Scientist: The target is an archaeal PFL domain-containing protein: MKEEKPQIPREEEMIQKCIDPTTGRDITAEHINQRLKELEKLANNIIENAIEEFKNNPDKKRTVYEKNYWELHQKLGVGSIGPATAAAGPLMYFKMDELADNLEISREERIS

The starting minibinder is: MTLKEIAEEIMKEEGLENPFFRQAARDMVAFIEVVPGDAGIKIILKLLKKYKDSEYAKELAKILEEALEKEKKQ

Computed backbone of the complex, before any changes:
């Protein structure tokens, strides 16, 4: 069995340090943009599920809002480690606004 | 004054009364610190434009643009 010497350092470790494992170039901006797209997709799924839950349970608007607000907080805010994940903070706040808008939560009623 | 120093002055502004706005400004500063050059600022501006209907994004954009204007005039 052949050892994989060309993978030293390990590709995943270099990507987490924002270094292109092939060229050694700094890819911080590219890595952050890719991570932001992944987090947007995750947040959009949470909001889409919340919209469906609200449609199916219109009398439980507040419960649906609070549940999904904290899921956004957990999935986007918790565990931000390293340069690429530090960008999640601003996105999280924008998605909390979008959640509230889609569930018809007034500004005064929003969690702050 | 560098962009990093301007972002730190934004963090000192008493106009950030909402705790979420203050934390979001703090996150912007941290983001600028981890991205070399002006790439971090460009990413934040693109994100703020994408989410321009968010009240958080509107307020943060005003703060950042005002700070960038001050740097430009100095």
């Amino acid at each position: 069995m052949k050892e994989e010497k060309p993978q030293i350092p390990r590709e995943e470790e270099m990507i987490q340090k924002c270094i292109d494992p092939t060229t050694g170039r700094d890819i911080t901006a590219e890595h952050i943009n890719q991570r932001l797209k992944e987090l947007e997709k995750l947040a959009n799924n949470i909001i889409e599920n919340a919209i469906e839950e609200f449609k199916n349970n219109p009398d439980k608007k507040r419960t649906v809002y609070e549940k999904n607000y904290w899921e956004l907080h957990q999935k986007l805010g918790v565990g931000s480690i390293g340069p690429a994940t530090a960008a999640a903070g601003p996105l999280m706040y924008f998605k909390m606004d979008e959640l509230a808008d889609n569930l018809e939560i007034s500004r005064e009623e929003r969690i702050s | 004054m560098t962009l990093k120093e301007i972002a730190e002055e934004i963090m000192k502004e008493e106009g950030l009364e909402n705790p979420f706005f203050r934390q979001a400004a703090r996150d912007m500063v941290a983001f600028i610190e981890v991205v070399p050059g002006d790439a971090g600022i460009k990413i934040i501006l693109k994100l703020l434009k994408k989410y321009k209907d968010s009240e958080y994004a509107k307020e943060l954009a005003k703060i950042l643009e005002e700070a960038l204007e001050k740097e430009k005039k100095q």

Where do they meet?

Colleague: On a mostly helical surface. The binder's second and third helices cover target Ile32, Ala87, Tyr93 and Phe94, while its third and fourth reach the target's charged Glu40, Asp97 and Arg107. All structures and binding effects here are computed predictions, not laboratory measurements.

Scientist: Does Y51V+E55D lose or gain affinity relative to the start?

Colleague: It loses a great deal of predicted affinity, so the start remains the working design. Binder Tyr51, in helix 3, hydrogen-bonds to target Glu40 and lies against Leu91, Phe94 and Lys95. Binder Glu55, in helix 4, touches target Arg107 and bonds to Asp97 through its backbone. Valine lacks tyrosine's reach and hydroxyl, a plausible cause, but the variant has no reliable pose and neither replacement is isolated.

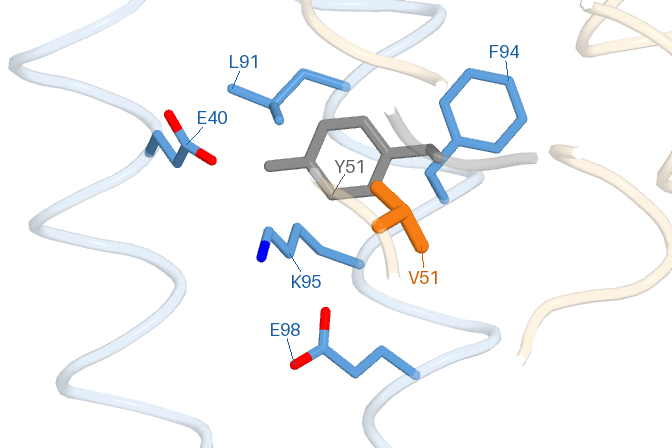
Y51V near target Glu40, Leu91, Phe94 and Lys95, with the old side chain gray, the new one orange and target residues blue. Only one of the repeated predictions is pictured each time, with dashes for its possible hydrogen bonds; a bond that most other predictions lack is treated as absent in the text.

Scientist: True or false: F20V+E55G would cost some binding.

Colleague: True, predicted binding is lost. Binder Phe20, in helix 2, rests on target Tyr93, and valine offers less surface. Glycine at binder position 55 removes the side chain that meets target Arg107 and may loosen helix 4. These are inferences, since the variant cannot be placed with confidence.

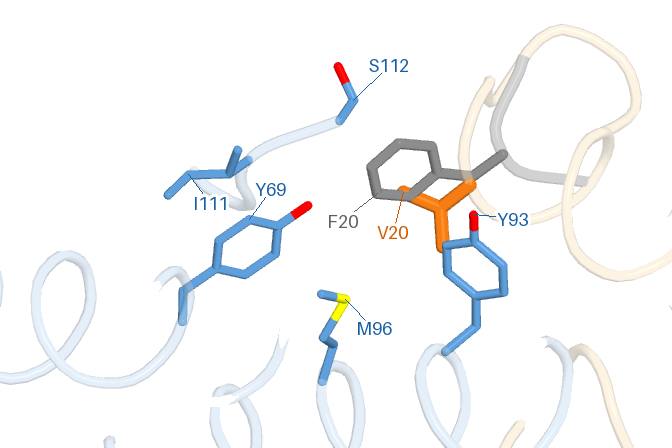
F20V beside target Tyr93, Met96 and Ser112.

Scientist: Is it true that I44K+E55Q binds more poorly than the working design?

Colleague: No, modelled binding is comparable, and the pair is not kept. Neither isoleucine nor lysine at binder position 44, in helix 3, touches the target steadily. Binder Gln55 keeps the contacts with target Asp97 and Arg107, so its charge seems dispensable here. Binder Tyr56 adds a backbone hydrogen bond to that aspartate, without evident benefit.

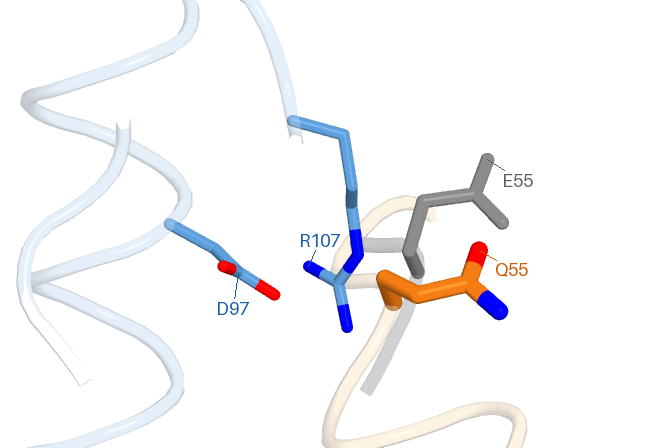
E55Q with target Asp97 and Arg107.

Scientist: What's N18E+D27S likely to do to binding?

Colleague: The prediction is that it enhances it, and this becomes the working design. Neither original residue has a steady target partner. Now binder Glu18, in a loop, forms a salt bridge with target Arg107, while binder Ser27, in helix 2, settles against target Gly89 and Tyr93. Glutamate brings reach and opposite charge, and small, neutral serine probably suits that uncharged patch better than aspartate. Either could explain the gain.

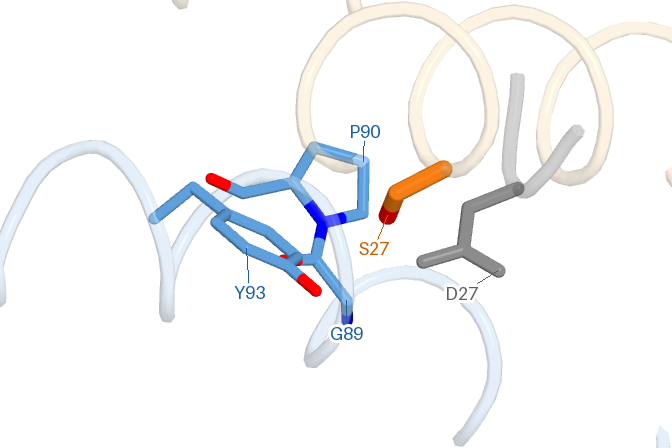
D27S with target Gly89, Pro90 and Tyr93.

Scientist: Does M28Y+Y51F gain affinity or lose it?

Colleague: It is predicted to lose heavily, and no dependable pose emerges. Binder Met28, in helix 2, only grazes target Pro90, and a rigid tyrosine may not fit there. Binder Phe51 keeps the ring but lacks the hydroxyl, where tyrosine hydrogen-bonds to target Glu40 and Lys95. Crowding, lost polar bonds or both could be responsible.

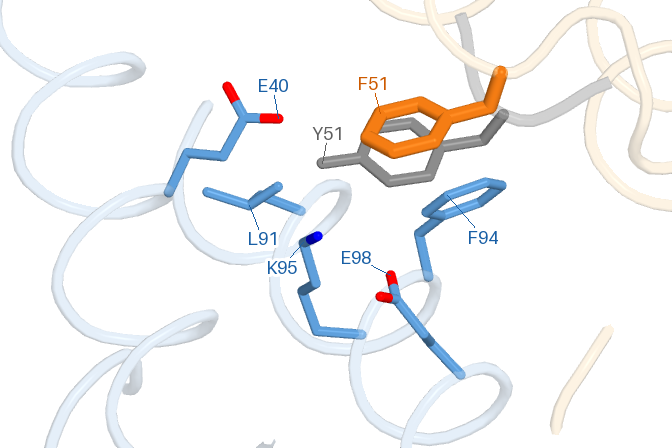
Y51F among target Glu40, Leu91, Phe94 and Lys95.

Scientist: True or false: S27F+K50R would weaken binding.

Colleague: True, computed binding falls. Binder Phe27 still meets target Gly89 and Tyr93 and also reaches Val78. In helix 3, binder Arg50 preserves lysine's salt bridge to target Glu40. The contacts don't explain the loss, though a large ring may sit awkwardly where serine fits.

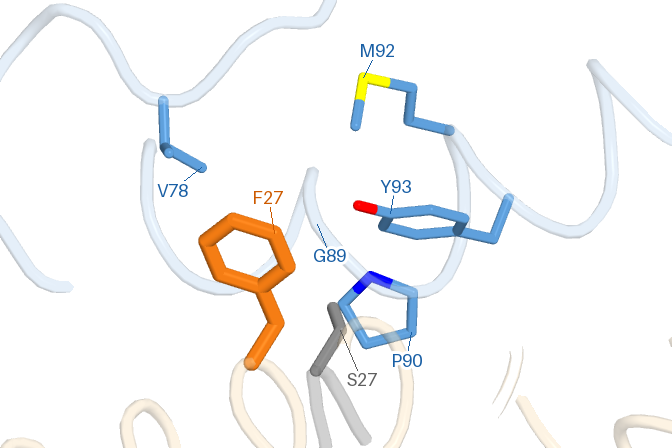
S27F with target Val78, Gly89 and Tyr93.

Scientist: Does A24L+Y56V bind more poorly than the working design?

Colleague: Yes, far more poorly in the prediction. Binder Leu24, in helix 2, extends alanine's contact with target Tyr93 to Pro90 and Phe94. In helix 4, binder Tyr56 touches target Asp97 and hydrogen-bonds to Arg107, whereas valine makes no lasting contact. That loss may matter, or leucine may wedge apart closely fitting helices.

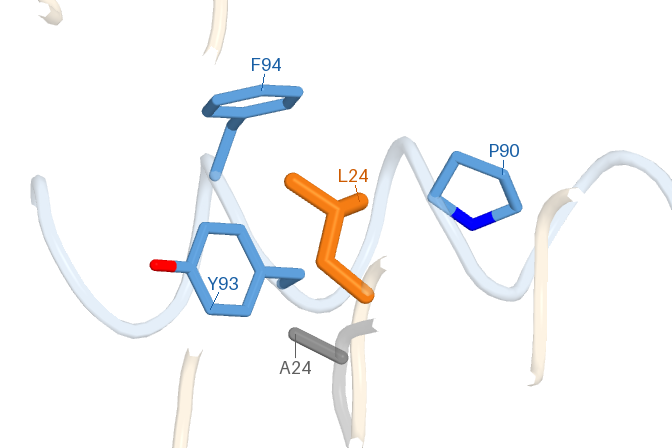
A24L facing target Pro90, Tyr93 and Phe94.

Scientist: What should I expect from L64I?

Colleague: Stronger predicted binding, and it joins the working design. Binder position 64, in helix 4, has no steady target contact with either side chain. However, binder Met28 now rests on target Pro90 and Phe94, while some other contacts lapse, including binder Leu60 with target Phe94. The effect looks indirect, perhaps through repacking within the binder.

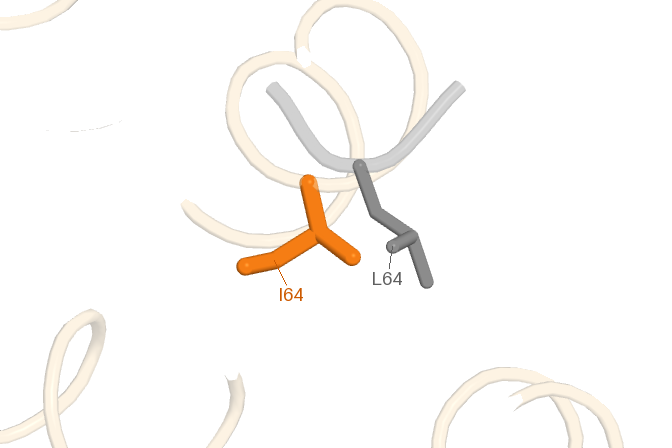
L64I, with no target residue near enough to draw.

Scientist: Is affinity lost or gained with F31L+E59K?

Colleague: Lost, according to the prediction. Binder Phe31, in helix 2, covers target Ile32, Ala86, Ala87 and Pro90, and leucine here retains only Ile32 and Ala87. In helix 4, binder Lys59 gives up glutamate's salt bridge to target Arg107, and binder Glu18 loses its bridge too. The cost may come from these losses together.

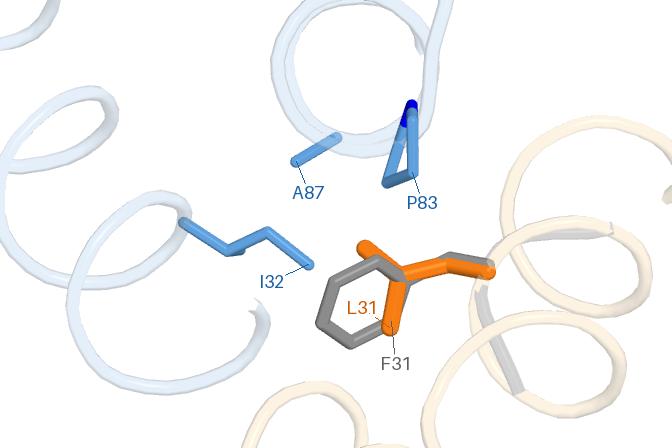
F31L near target Ile32, Pro83 and Ala87, with the old binder laid onto the new pose.

Scientist: True or false: F31L+V35Y would give up some binding.

Colleague: True, modelled binding weakens. Binder Leu31 now touches only target Ala87. Binder Val35, in a loop, leans on target Ile32; tyrosine keeps that contact and adds target Thr28 and a hydrogen bond to the backbone of Pro83. Those additions apparently don't make up for the altered fit.

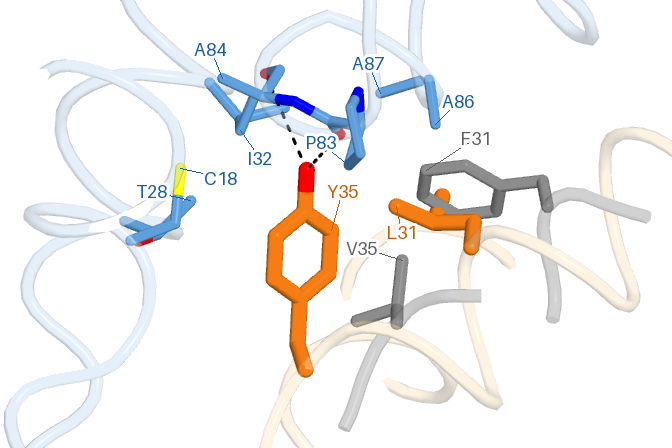
V35Y and F31L with target Thr28, Ile32, Pro83 and Ala87.

Scientist: Is it true that F20T+L47V is a poorer binder than the working design?

Colleague: Yes, it is predicted to be much poorer, with no trustworthy pose. Binder Phe20 spans target Tyr93, Met96 and Ser112, and binder Leu47, in helix 3, presses on target Phe94. Both replacements are shorter and branch near the backbone, so they probably cover less hydrophobic surface and support the helices less well.

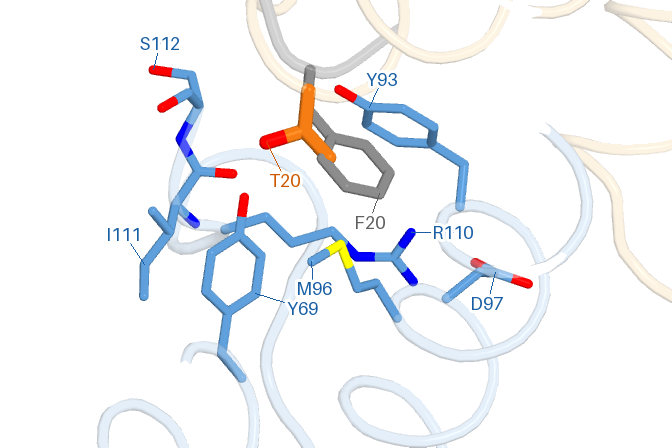
F20T near target Tyr93, Met96 and Ser112, with the variant laid onto the earlier design's pose.

Scientist: What's V35Y likely to do alone?

Colleague: It is expected to diminish binding sharply. Binder Tyr35 again meets target Thr28 as well as Ile32, but without the bond to Pro83. The loss is greater than with F31L alongside, suggesting that tyrosine is too bulky here and that a smaller residue at binder position 31 partly relieves the crowding.

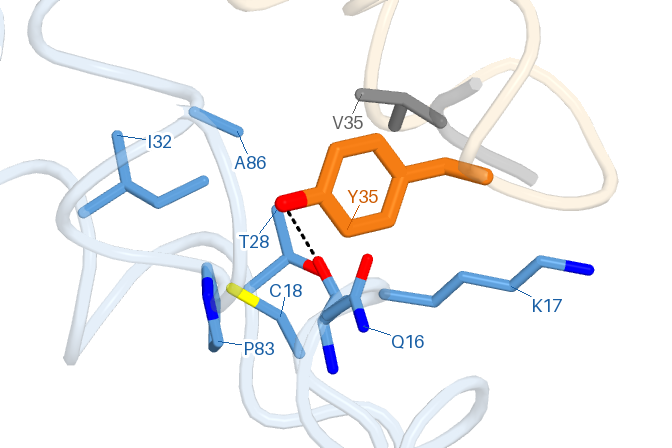
V35Y with target Thr28, Ile32 and Pro83.

Scientist: Does F21Y lose or gain affinity?

Colleague: Neither, as modelled, so the working design stands. Binder Phe21, in helix 2, just brushes target Arg107, and tyrosine makes fuller contact. Binder Tyr56 also picks up target Tyr93 and Phe94. The added hydroxyl seems tolerated without being useful.

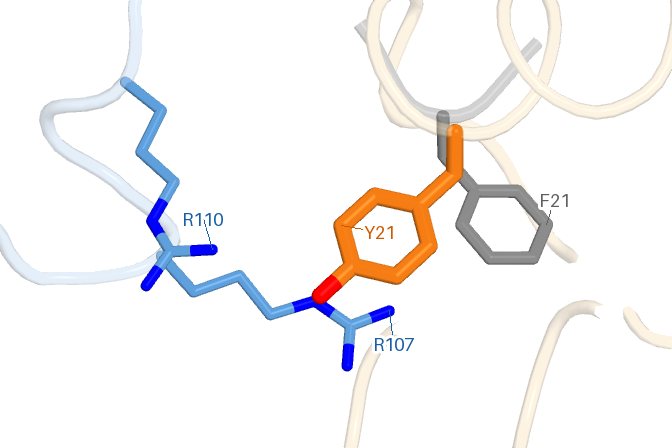
F21Y beside target Arg107 and Arg110.

Scientist: True or false: A24I+K50L would cost binding.

Colleague: True, predicted binding drops, and the binder shifts on the target. Binder Ile24 meets target Pro90 instead of Tyr93, and binder Leu50 trades the salt bridge with target Glu40 for contact with Phe94. Binder Phe20 also leaves target Met96 and Ser112. Added bulk at position 24 or the missing charge pair could drive the shift.

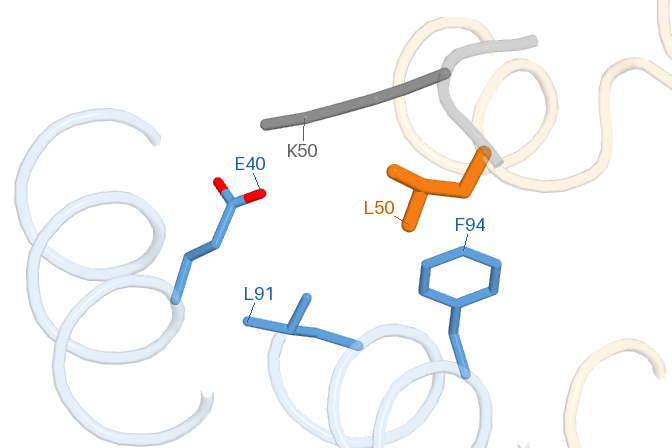
K50L with target Glu40, Leu91 and Phe94.

Scientist: Does F31L+Y56L bind more poorly than the working design?

Colleague: No, it is predicted to bind more strongly, and both replacements are kept. Binder Leu31 lets go of target Ile32 but holds Ala86, Ala87 and Pro90. Binder Tyr56 touches only target Asp97, whereas leucine also lies against Tyr93 and Phe94 and forms a backbone hydrogen bond to Asp97. That fit against the aromatic rings may supply the gain, though no variant isolates it.

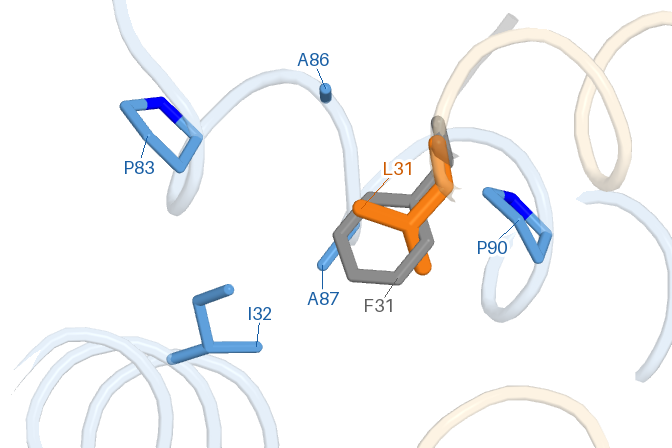
F31L with target Ile32, Ala86, Ala87 and Pro90.

Scientist: What's E55D+E59K likely to do?

Colleague: Likely nothing: computed binding is about the same, and the pair is not kept. Both binder glutamates form salt bridges with target Arg107. Binder Asp55 loses steady contact, and Lys59 puts a positive charge near that arginine. The contacts don't explain this tolerance, though salt bridges exposed to water often contribute little.

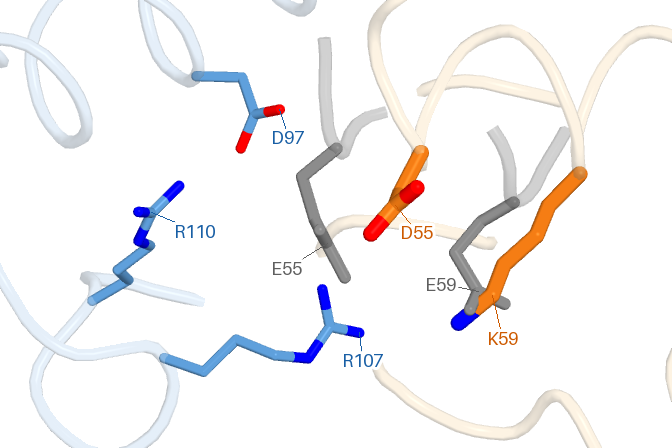
E59K and E55D with target Asp97, Arg107 and Arg110.

Scientist: Which design is best overall?

Colleague: The one carrying N18E+D27S+F31L+Y56L+L64I. It has a confidently modelled interface and far better predicted binding than the start: MTLKEIAEEIMKEEGLEEPFFRQAARSMVALIEVVPGDAGIKIILKLLKKYKDSELAKELAKIIEEALEKEKKQ

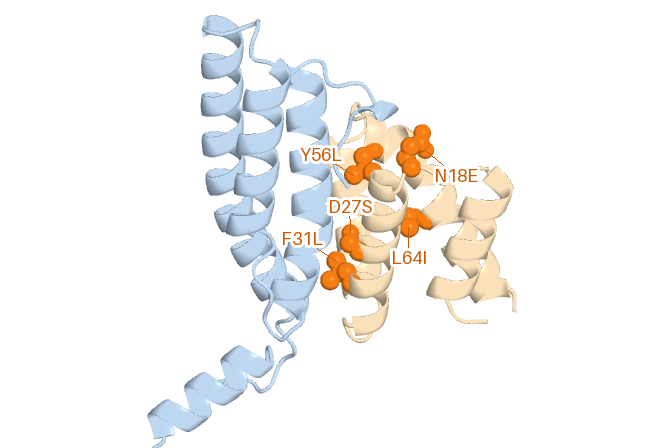
The final complex, with the target pale blue, the binder pale orange and side chains that differ from the start as orange spheres.

Scientist: What does this target want from a binder?

Colleague: The predictions favor close hydrophobic cover of target Pro90, Tyr93 and Phe94, supplied by binder Phe20, Met28, Leu31, Leu47, Leu48 and Leu56, with small residues at positions 24 and 27. They also favor keeping binder Tyr51, whose ring lies on target Phe94 and which, with binder Lys50, bonds to target Glu40. Binder Glu18 suits target Arg107, while the acids at binder positions 55 and 59 look more negotiable.

They argue against tyrosine at binder position 35, added bulk at 24 or 27, and short branched side chains at 20, 47, 51 or 56. Only the first of those warnings rests on a lone replacement, so the rest are less certain. Throughout, the predictions appear to favor side chains that fit the available space over those that merely touch more of the target.